# Reading a Binder Interface, Mutation by Mutation

## The target and the starting design

The target is the nucleotidyltransferase domain-containing protein from Thermoprotei, and the chain shown may be one domain of it. The binder is a 94-residue minibinder. All structures and outcomes below are computed: a change in binding here is a forecast, not a laboratory measurement.

Target sequence: MERIAEERREMRERVIREVKVFAKSLREVLGSITVVLVGSYARGDFNEWSDIDLLIIVAEADPNPLKRYDKILDLLVKYSLPIEPIIVTKGEFLKGLKKKNPLFMEAIKLGVILCDDLKLLTTDHSRMLYTNGTNTCHKRSVYYNEQ

Starting binder sequence: SRREKIRRLLERAERAYEEEVERSEREGTDIDYDFLLADAARLIRLLEAYRRALRAEGRPDPELDERYERLLERYDELLEERERAEEEEERRRR

In silico complex, binder last:
């Protein structure tokens, strides 16, 4: 029991370290971005078959998403971990939050922030916007764990 | 191999897209077309890469080609649905 829990913590930490490297490569290709680990690795209920879900937020992009993946497909194929990237614009992210998109809500509540060049998740102002001005201390940020 | 890595990514992307389609149908709430299109776009690009790899090896797959064409048609429909949904939302806000 204790040994298994420690092994899971170590595996999660290793995945986080490796996806931070991937996020750095993404920044070199895409410029300023926000990258958040979501899904089972963010929640902690992953297993060895789980995908590594990354939410990638860019400031602007073609409204037709097909063009967004051209820049990163070779990087994704080259990388050894099973990374599942989703690329949206800042506007699409904010609109999806209003629609209660489950993945975007999870990103706010439990997401592991890998970088936040767009300043969407790590400022007091941005958190107030997402809570409709009701700023409480129920912050679920794991940002300190990643520093 | 590169083809094998693409195949694995493709299988995962297909599962993710199918799950998102099922979720949107089950919940019956406001559909997040931007997210659904992002899933579909990733799947389309991986299908294109895999089809190219198979053809380069002399192993075209007609069933895969049909799935790809059907997904492209569905993608175009989703783009139109998003546009209509955005226009309807704009009218309600006035």
């Amino acid at each position: 029991m204790e040994r298994i829990a420690e092994e899971r913590r170590e595996m999660r930490e290793r995945v986080i370290r490796e996806v931070k490297v991937f996020a750095k490569s993404l920044r070199e290709v895409l410029g300023s971005i926000t990258v958040v680990l979501v899904g089972s690795y963010a929640r902690g209920d992953f297993n060895e078959w789980s995908d590594i879900d990354l939410l990638i937020i860019v400031a602007e992009a073609d409204p037709n998403p097909l063009k967004r993946y051209d820049k990163i497909l070779d990087l994704l194929v080259k990388y050894s971990l099973p990374i599942e990237p989703i690329i949206v614009t800042k506007g699409e992210f904010l609109k999806g939050l209003k629609k209660k998109n489950p993945l975007f809500m999870e990103a706010i509540k439990l997401g592991v922030i890998l970088c936040d060049d767009l300043k969407l998740l790590t400022t007091d102002h941005s958190r107030m916007l997402y809570t409709n001005g009701t700023n409480t201390c129920h912050k679920r940020s794991v940002y300190y764990n990643e520093q | 191999s590169r083809r094998e890595k693409i195949r694995r990514l493709l299988e995962r992307a297909e599962r993710a897209y199918e799950e998102e389609v099922e979720r949107s149908e089950r919940e019956g709430t406001d559909i997040d077309y931007d997210f659904l299109l992002a899933d579909a776009a990733r799947l389309i690009r991986l299908l294109e890469a895999y089809r190219r790899a198979l053809r380069a090896e002399g192993r075209p797959d007609p069933e895969l080609d049909e799935r790809y064409e059907r997904l492209l048609e569905r993608y175009d429909e989703l783009l139109e649905e998003r546009e209509r949904a955005e226009e309807e939302e704009e009218r309600r806000r006035r």

In the starting model, three binder helices contribute to the interface. Helix 1 lies along the target's Leu76 and Val77, with binder Arg12 pairing with target Asp51. Helix 2 holds the center. Its Phe35 sits against target Ile86, Leu103 and Phe104, its Ala41 and Ile44 meet the region around Leu66, and its Arg42 and Arg45 form salt bridges with target Glu84 and Asp70. Helix 3 reaches the edge of the site, where binder Tyr75 hydrogen-bonds to target Asn64 and to the backbone of Leu66. Each round below mutates the working design, the best version so far.

## Round 1: p.Leu9Gly

Leu9, on binder helix 1, rests against target Leu76 and Val77. The mutation removes its whole side chain.

In the model, the p.Leu9Gly form of the binder grips the target more tightly, and it becomes the working design. Gly9 itself has no steady contact. Nearby, binder Lys5 leaves Val77 and forms salt bridges with target Asp51 and Glu84. Those new charge pairs may compensate for the lost nonpolar contact.

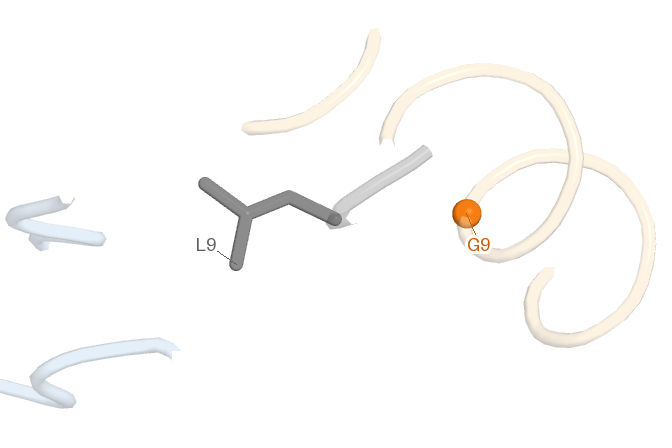
Close-up of p.Leu9Gly, with the old side chain in gray and the new residue in orange, the old binder laid onto the new pose; target residues would be blue, but none is close enough to be drawn. In every panel, a dashed line is a polar contact in that particular model; the text goes by what most predictions agree on, which may be fewer bonds.

## Round 2: p.Asp39His

Asp39, on helix 2, makes only slight contact with target Ile86. Histidine exchanges the acid for a polar ring.

p.Asp39His, applied to this binder, is predicted to yield a looser binder of the target, so the working design stays as it was. His39 does settle against Ile86, and binder Arg12 regains its salt bridge with Asp51. However, Lys5 loses its pairings with Asp51 and Glu84, which may outweigh the gain.

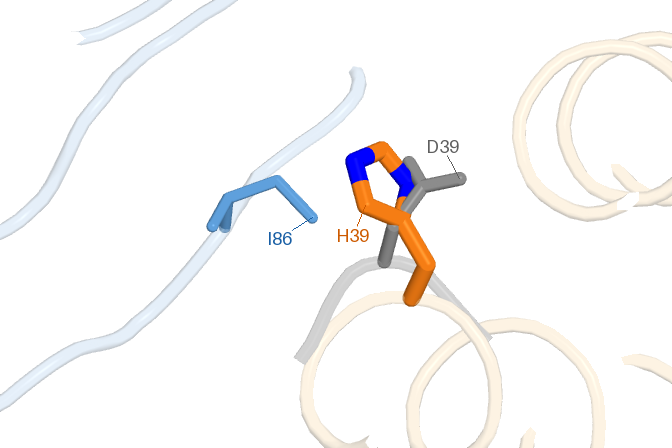
Close-up of p.Asp39His beside target Ile86.

## Round 3: p.Lys5Val/p.Glu27Asp/p.Ala41Lys

Three residues change together. Lys5 pairs with target Asp51 and Glu84, Glu27 forms a salt bridge with target Lys100, and Ala41 lies against target Pro65 and Leu66.

Predicted binding with p.Lys5Val/p.Glu27Asp/p.Ala41Lys worsens sharply, and the mutations are dropped. The model gives no dependable placement, so new contacts cannot be read. Valine cannot replace lysine's charge, and Lys41 puts a charge where a small nonpolar residue sat. Either could contribute, but the round does not separate them.

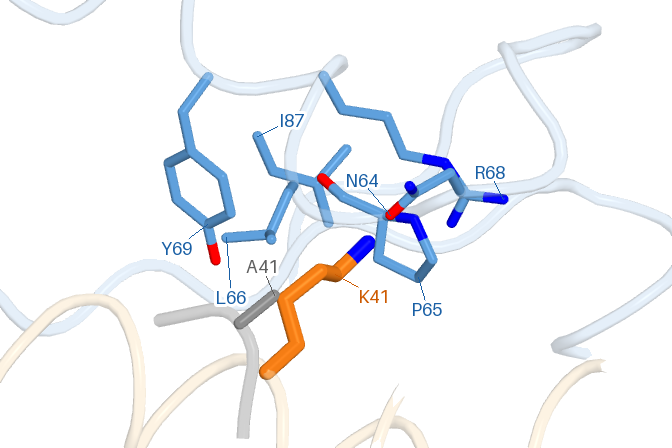
Close-up of p.Ala41Lys, the variant laid onto the earlier design's pose, with target Asn64, Pro65, Leu66, Arg68, Tyr69 and Ile87.

## Round 4: p.Arg45Leu

Arg45, on helix 2, touches target Leu66 and Tyr69, hydrogen-bonds to the backbone of Leu66 and forms a salt bridge with Asp70. Leucine keeps some bulk but loses the charge.

For p.Arg45Leu, predicted binding stays put, and the working design is unchanged. Leu45 keeps only the contact with Tyr69, while binder Glu27 loses its salt bridge with Lys100. A nonpolar side chain seems tolerable here, perhaps because Tyr69 offers it an aromatic surface.

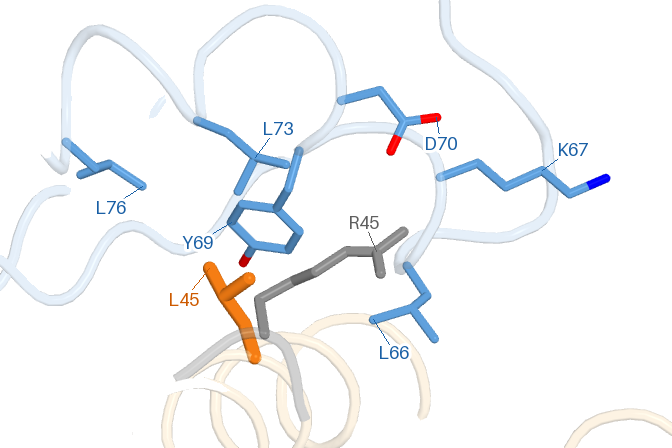
Close-up of p.Arg45Leu with target Leu66, Lys67, Tyr69, Asp70, Leu73 and Leu76.

## Round 5: p.Arg42Lys

Arg42 now forms a salt bridge with target Asp53, touches Tyr69, Pro85 and Ile86, and hydrogen-bonds to the backbone of Glu84. Lysine keeps the positive charge on a different side chain.

Computed target engagement with p.Arg42Lys is comparable to that of the working design, which is kept. Lys42 lies against Glu84, with fewer contacts than arginine had. Retaining a positive charge beside this acid may be what preserves the balance.

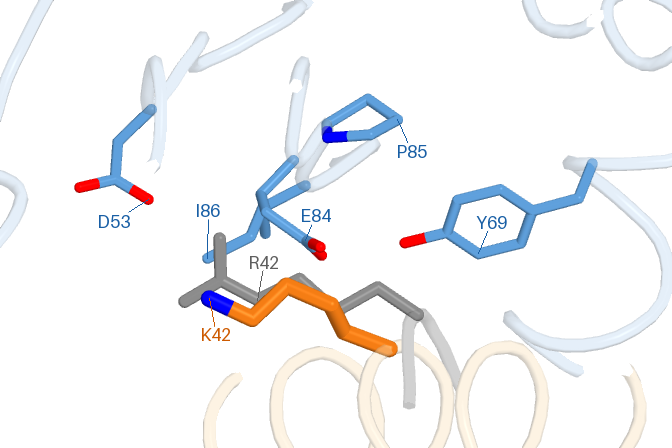
Close-up of p.Arg42Lys with target Asp53, Tyr69, Glu84, Pro85 and Ile86.

## Round 6: p.Ile44Tyr

Ile44, on helix 2, sits against target Leu66. Tyrosine is larger and carries a polar hydroxyl.

For the binder carrying p.Ile44Tyr, the association with the target is predicted to be strongly disfavored relative to the working design, so isoleucine stays. Tyr44 finds no steady contact, and Lys5 loses its pairing with Glu84. The added size probably does not suit the space next to Leu66.

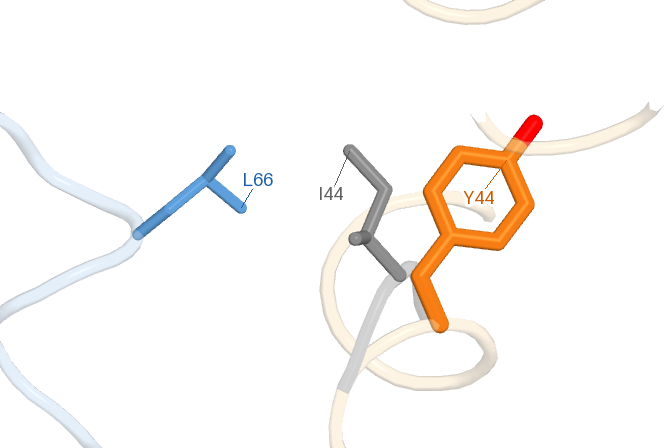
Close-up of p.Ile44Tyr beside target Leu66.

## Round 7: p.Tyr75Trp

Tyr75, on helix 3, hydrogen-bonds to target Asn64 and to the backbone of Leu66, and also rests on Leu66. Tryptophan is another aromatic residue, but a larger one without the hydroxyl.

In the model, the p.Tyr75Trp form of the binder grips the target far less tightly, and it is not carried forward. Trp75 lies against Pro65 and Leu66, but both hydrogen bonds are gone. Aromatic contact alone does not appear to be enough here.

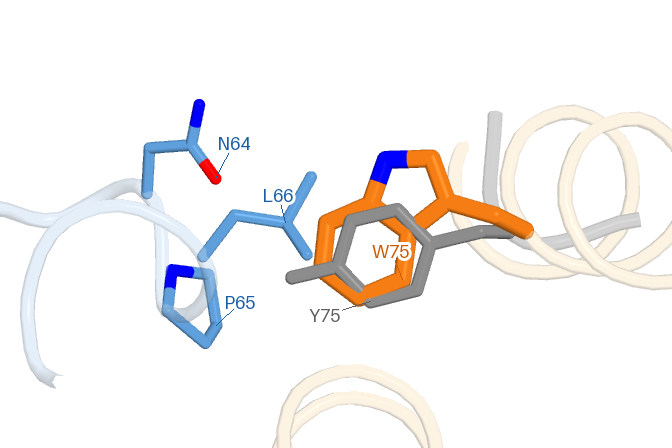
Close-up of p.Tyr75Trp with target Asn64, Pro65 and Leu66.

## Round 8: p.Arg82Asn

Arg82, on helix 3, hydrogen-bonds to the backbone of target Pro63. Asparagine is polar too, but shorter and uncharged.

p.Arg82Asn, applied to this binder, is predicted to yield a much looser binder of the target, and the working design stands. Asn82 makes no steady contact. The whole pose shifts, and Lys5 trades its two salt bridges for contact with target Trp49. Asparagine is probably too short to replace arginine's contact.

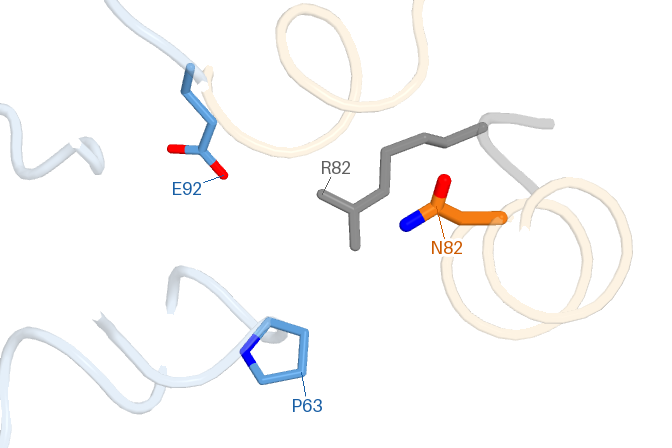
Close-up of p.Arg82Asn with target Pro63 and Glu92.

## Round 9: p.Arg8Asn

Arg8, on helix 1, only grazes target Trp49. The mutation removes its charge and much of its length.

Predicted binding with p.Arg8Asn holds, and the working design does not change. Asn8 has no steady contact, and Arg42 rearranges slightly, leaving Tyr69 for Glu84's side chain. A residue that contributes so little contact may simply have little to lose.

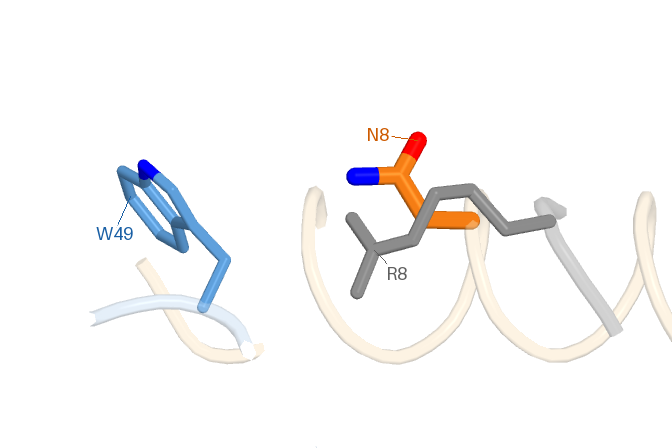
Close-up of p.Arg8Asn beside target Trp49.

## Round 10: p.Ile31Val/p.Ala38Glu/p.Asp39Glu

Ile31, in the loop before helix 2, hydrogen-bonds through its own backbone to target Lys99. Ala38 lies on target Ile86, and Asp39 grazes the same residue.

For p.Ile31Val/p.Ala38Glu/p.Asp39Glu, predicted binding goes down by a large margin, and none of the three is kept. Val31 has only a faint contact with Lys99. Glu38 still touches Ile86 and gains a hydrogen bond to Tyr69, while Glu39 touches nothing steadily. Placing a charged Glu38 against nonpolar Ile86 may be costly, but the three effects cannot be separated.

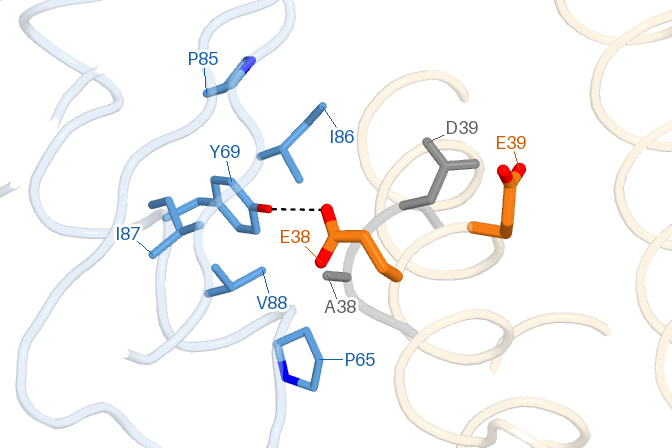
Close-up of p.Ala38Glu/p.Asp39Glu with target Pro65, Tyr69, Pro85, Ile86, Ile87 and Val88.

## Round 11: p.Lys5Arg/p.Phe35Met/p.Leu37Ile

Lys5 still pairs with target Asp51 and Glu84. Phe35 touches target Ile86, Asn101, Leu103 and Phe104, and Leu37 touches Pro65.

Computed target engagement with p.Lys5Arg/p.Phe35Met/p.Leu37Ile is reduced relative to the working design, which stays in place. Arg5 moves to Pro82 and loses both salt bridges. Met35 keeps only Asn101 and Phe104, while Ile37 keeps Pro65. Losing phenylalanine's aromatic ring may weaken the nonpolar contact, though the change at Lys5 could matter as much.

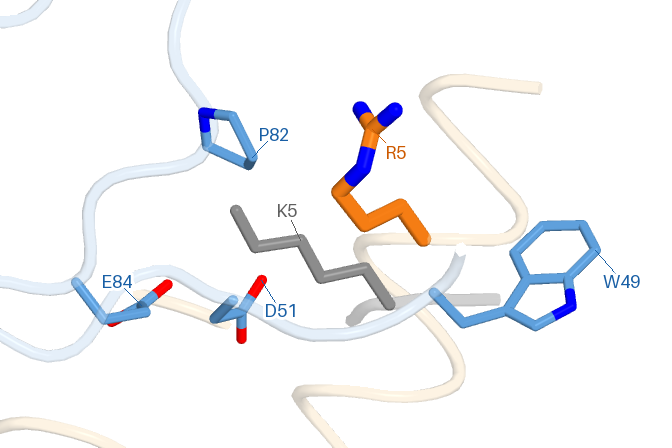
Close-up of p.Lys5Arg with target Trp49, Asp51, Pro82 and Glu84.

## Round 12: p.Phe35Tyr/p.Ala41Leu/p.Tyr75Val

Phe35 and Ala41 cover the nonpolar patches already described, while Tyr75 supplies hydrogen bonds to Asn64 and the backbone of Leu66.

For the binder carrying p.Phe35Tyr/p.Ala41Leu/p.Tyr75Val, the association with the target is predicted to be strongly disfavored relative to the working design, and the set is dropped. The pose is too uncertain to interpret. Valine at position 75 lacks both the ring and the hydroxyl, a plausible contributor that this round does not isolate.

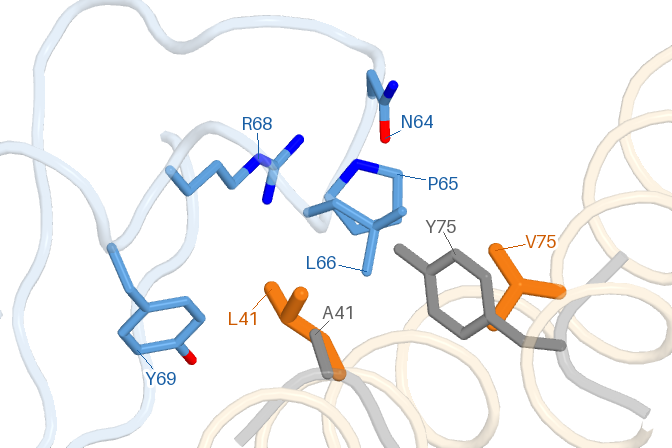
Close-up of p.Ala41Leu/p.Tyr75Val with target Asn64, Pro65, Leu66, Arg68 and Tyr69.

## Round 13: p.Gly9Leu/p.Arg42Lys/p.Arg45Leu

This set restores leucine at position 9, where glycine touches nothing, and combines it with two mutations already seen singly. Arg42 contacts Asp53, Tyr69, Pro85, Ile86 and the backbone of Glu84; Arg45 contacts Leu66, Tyr69 and Asp70.

In the model, the p.Gly9Leu/p.Arg42Lys/p.Arg45Leu form of the binder grips the target more tightly, and it becomes the working design. The pose shifts. Leu9 returns to Leu76 and Val77, Lys42 forms a salt bridge with Glu84, and Leu45 covers Leu66, Tyr69, Asp70 and Leu73. Lys5 gives up its salt bridges. The added nonpolar contact may help, but the credit belongs to the combination.

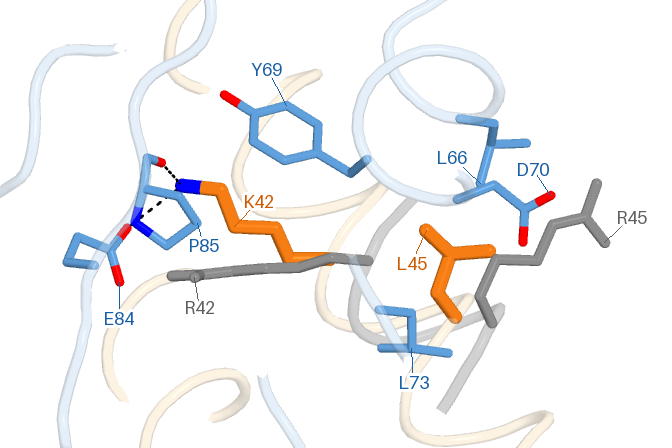
Close-up of p.Arg42Lys/p.Arg45Leu, the old binder laid onto the new pose, with target Leu66, Tyr69, Asp70, Leu73, Glu84 and Pro85.

## Round 14: p.Leu45Arg/p.Ala56Glu/p.Tyr75Phe

Leu45 now covers the Leu66-to-Leu73 surface, Ala56 has no steady target contact, and Tyr75 keeps its hydrogen bonds.

p.Leu45Arg/p.Ala56Glu/p.Tyr75Phe, applied to this binder, is predicted to yield a much looser binder of the target, so all three are discarded. Arg45 recovers its salt bridge with Asp70, and Glu56 touches nothing steadily. Phe75 lies on Pro65 and Leu66 without hydrogen bonds, and Arg82 loses its link to Pro63. The missing hydroxyl is a likely contributor, though not an isolated one.

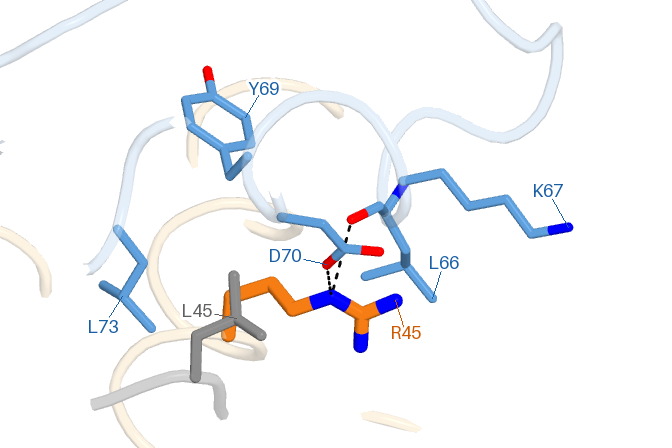
Close-up of p.Leu45Arg with target Leu66, Lys67, Tyr69, Asp70 and Leu73.

## Round 15: p.Asp39Leu

In the current pose, Asp39 sits near target Glu84, an acid beside an acid. Leucine removes the charge and adds nonpolar bulk.

Predicted binding with p.Asp39Leu worsens markedly, and aspartate stays. Leu39 does rest on Ile86, but Ala38 loses Tyr69 and Leu45 loses Asp70. These modest shifts do not explain so large a drop.

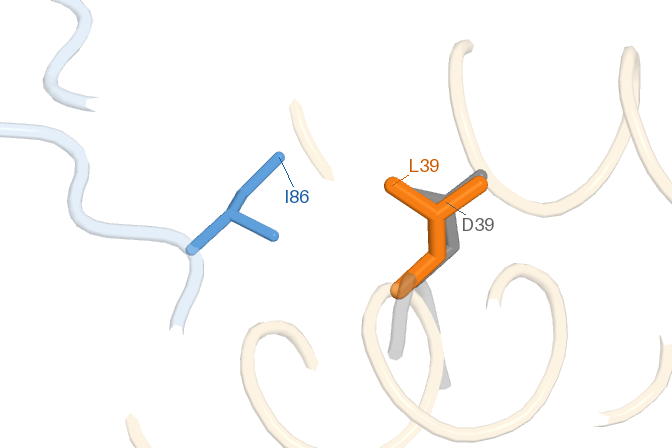
Close-up of p.Asp39Leu, the old binder laid onto the new pose, beside target Ile86.

## Round 16: p.Asp39His

The same aspartate, still near Glu84, now becomes histidine. Round 2 tried this mutation when binder positions 9, 42 and 45 were Gly, Arg and Arg; they are now Leu, Lys and Leu.

For p.Asp39His, predicted binding goes up, and this version becomes the working design. His39 lies against Ile86, while Arg12 and Arg15 both engage Asp51. Removing the acid cannot be the whole reason, since leucine does that too; histidine's polar ring may better suit a spot between nonpolar Ile86 and acidic Glu84. In Round 2 the mutation coincided with the loss of Lys5's salt bridges, which this background no longer has.

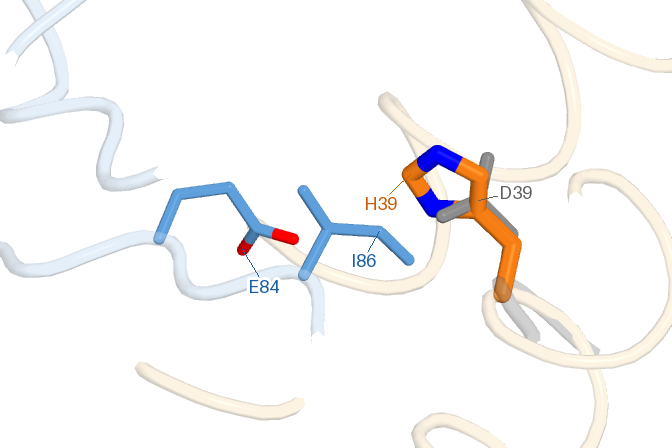
Close-up of p.Asp39His, the old binder laid onto the new pose, with target Glu84 and Ile86.

## Round 17: p.Phe35His

Phe35 remains against target Ile86, Asn101, Leu103 and Phe104. Histidine keeps an aromatic ring, but a smaller and more polar one.

Computed target engagement with p.Phe35His is reduced relative to the working design, which keeps phenylalanine. His35 has no steady contact, and the pose shifts. A polar ring is probably a poor match for this largely nonpolar surface.

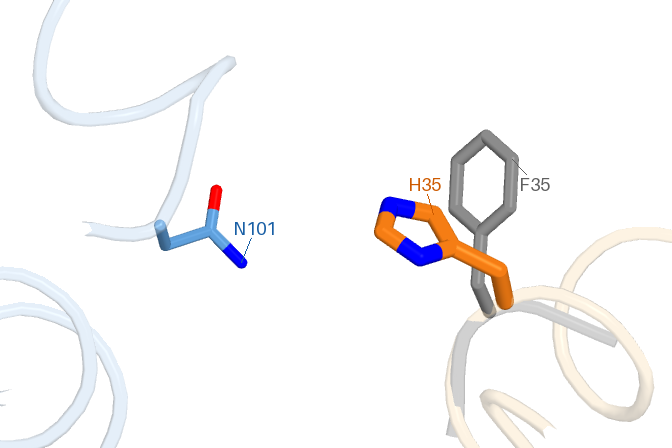
Close-up of p.Phe35His, the old binder laid onto the new pose, beside target Asn101.

## Round 18: p.Arg12Tyr/p.Asp34Lys/p.Lys42Ala

Each of these residues forms a salt bridge: Arg12 with target Asp51, Asp34 with target Lys95, and Lys42 with target Glu84. Asp34 also sits close to the like-charged Glu92.

For the binder carrying p.Arg12Tyr/p.Asp34Lys/p.Lys42Ala, the association with the target is predicted to be strongly disfavored relative to the working design, which stays unchanged. No dependable pose emerges. The mutations remove the charges behind all three pairings, and Lys34 would face Lys95 with a like charge. That fits the drop, but does not show which change matters most.

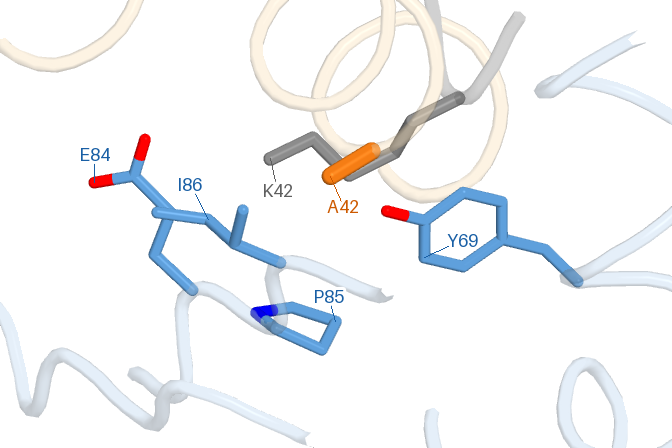
Close-up of p.Lys42Ala with target Tyr69, Glu84, Pro85 and Ile86.

## The final design

The overall best is the version from Round 16. Relative to the start it carries p.Asp39His/p.Arg42Lys/p.Arg45Leu, and its predicted binding is far better.

Final binder sequence: SRREKIRRLLERAERAYEEEVERSEREGTDIDYDFLLAHAAKLILLLEAYRRALRAEGRPDPELDERYERLLERYDELLEERERAEEEEERRRR

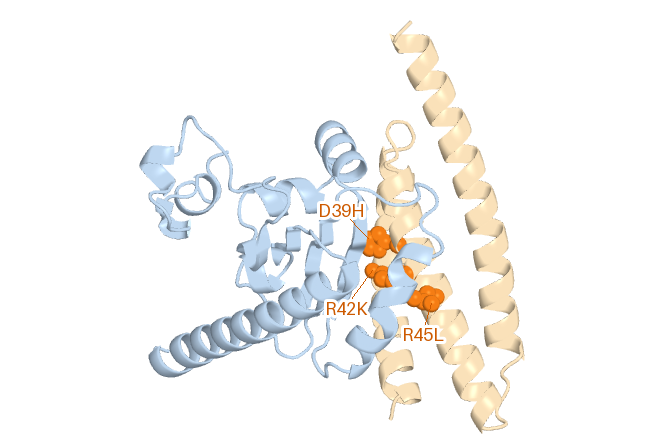
The whole final complex, with the target in pale blue, the binder in pale orange, and the side chains that differ from the start as orange spheres.

## What this target wants from a binder

The predictions favor a helix 2 that is nonpolar where it meets nonpolar target residues. Position 35 wants phenylalanine against Ile86, Leu103 and Phe104: histidine is predicted to be worse there, and methionine and tyrosine appear only in weaker combinations. Position 44 favors isoleucine over tyrosine beside Leu66. Small alanines at 38 and 41 are the safer choice, though their replacements were never tested alone.

Helix 3 needs specific polar contacts. At position 75, tyrosine combines a ring with hydrogen bonds to Asn64 and the backbone of Leu66. Tryptophan alone is predicted to be much worse, and phenylalanine and valine occur only in losing sets. Position 82 favors arginine, which reaches the backbone of Pro63, over asparagine.

Charge should complement the target. A positive residue at 42 suits Glu84, and arginine and lysine are predicted to perform alike when swapped singly. Arg12 facing Asp51 and Asp34 facing Lys95 look worth keeping, though the evidence comes from a combined change.

Some positions depend on their surroundings. Leucine at 45 is neutral alone but belongs to a favorable set. Position 9 accepts glycine in one background and leucine in another. Histidine at 39 is unfavorable early and favorable later, while leucine there is strongly disfavored. The predictions therefore favor retesting such positions when the background changes, and avoiding oversized side chains near Leu66, lost hydrogen bonds at the helix 3 edge, and charges that oppose the target's own.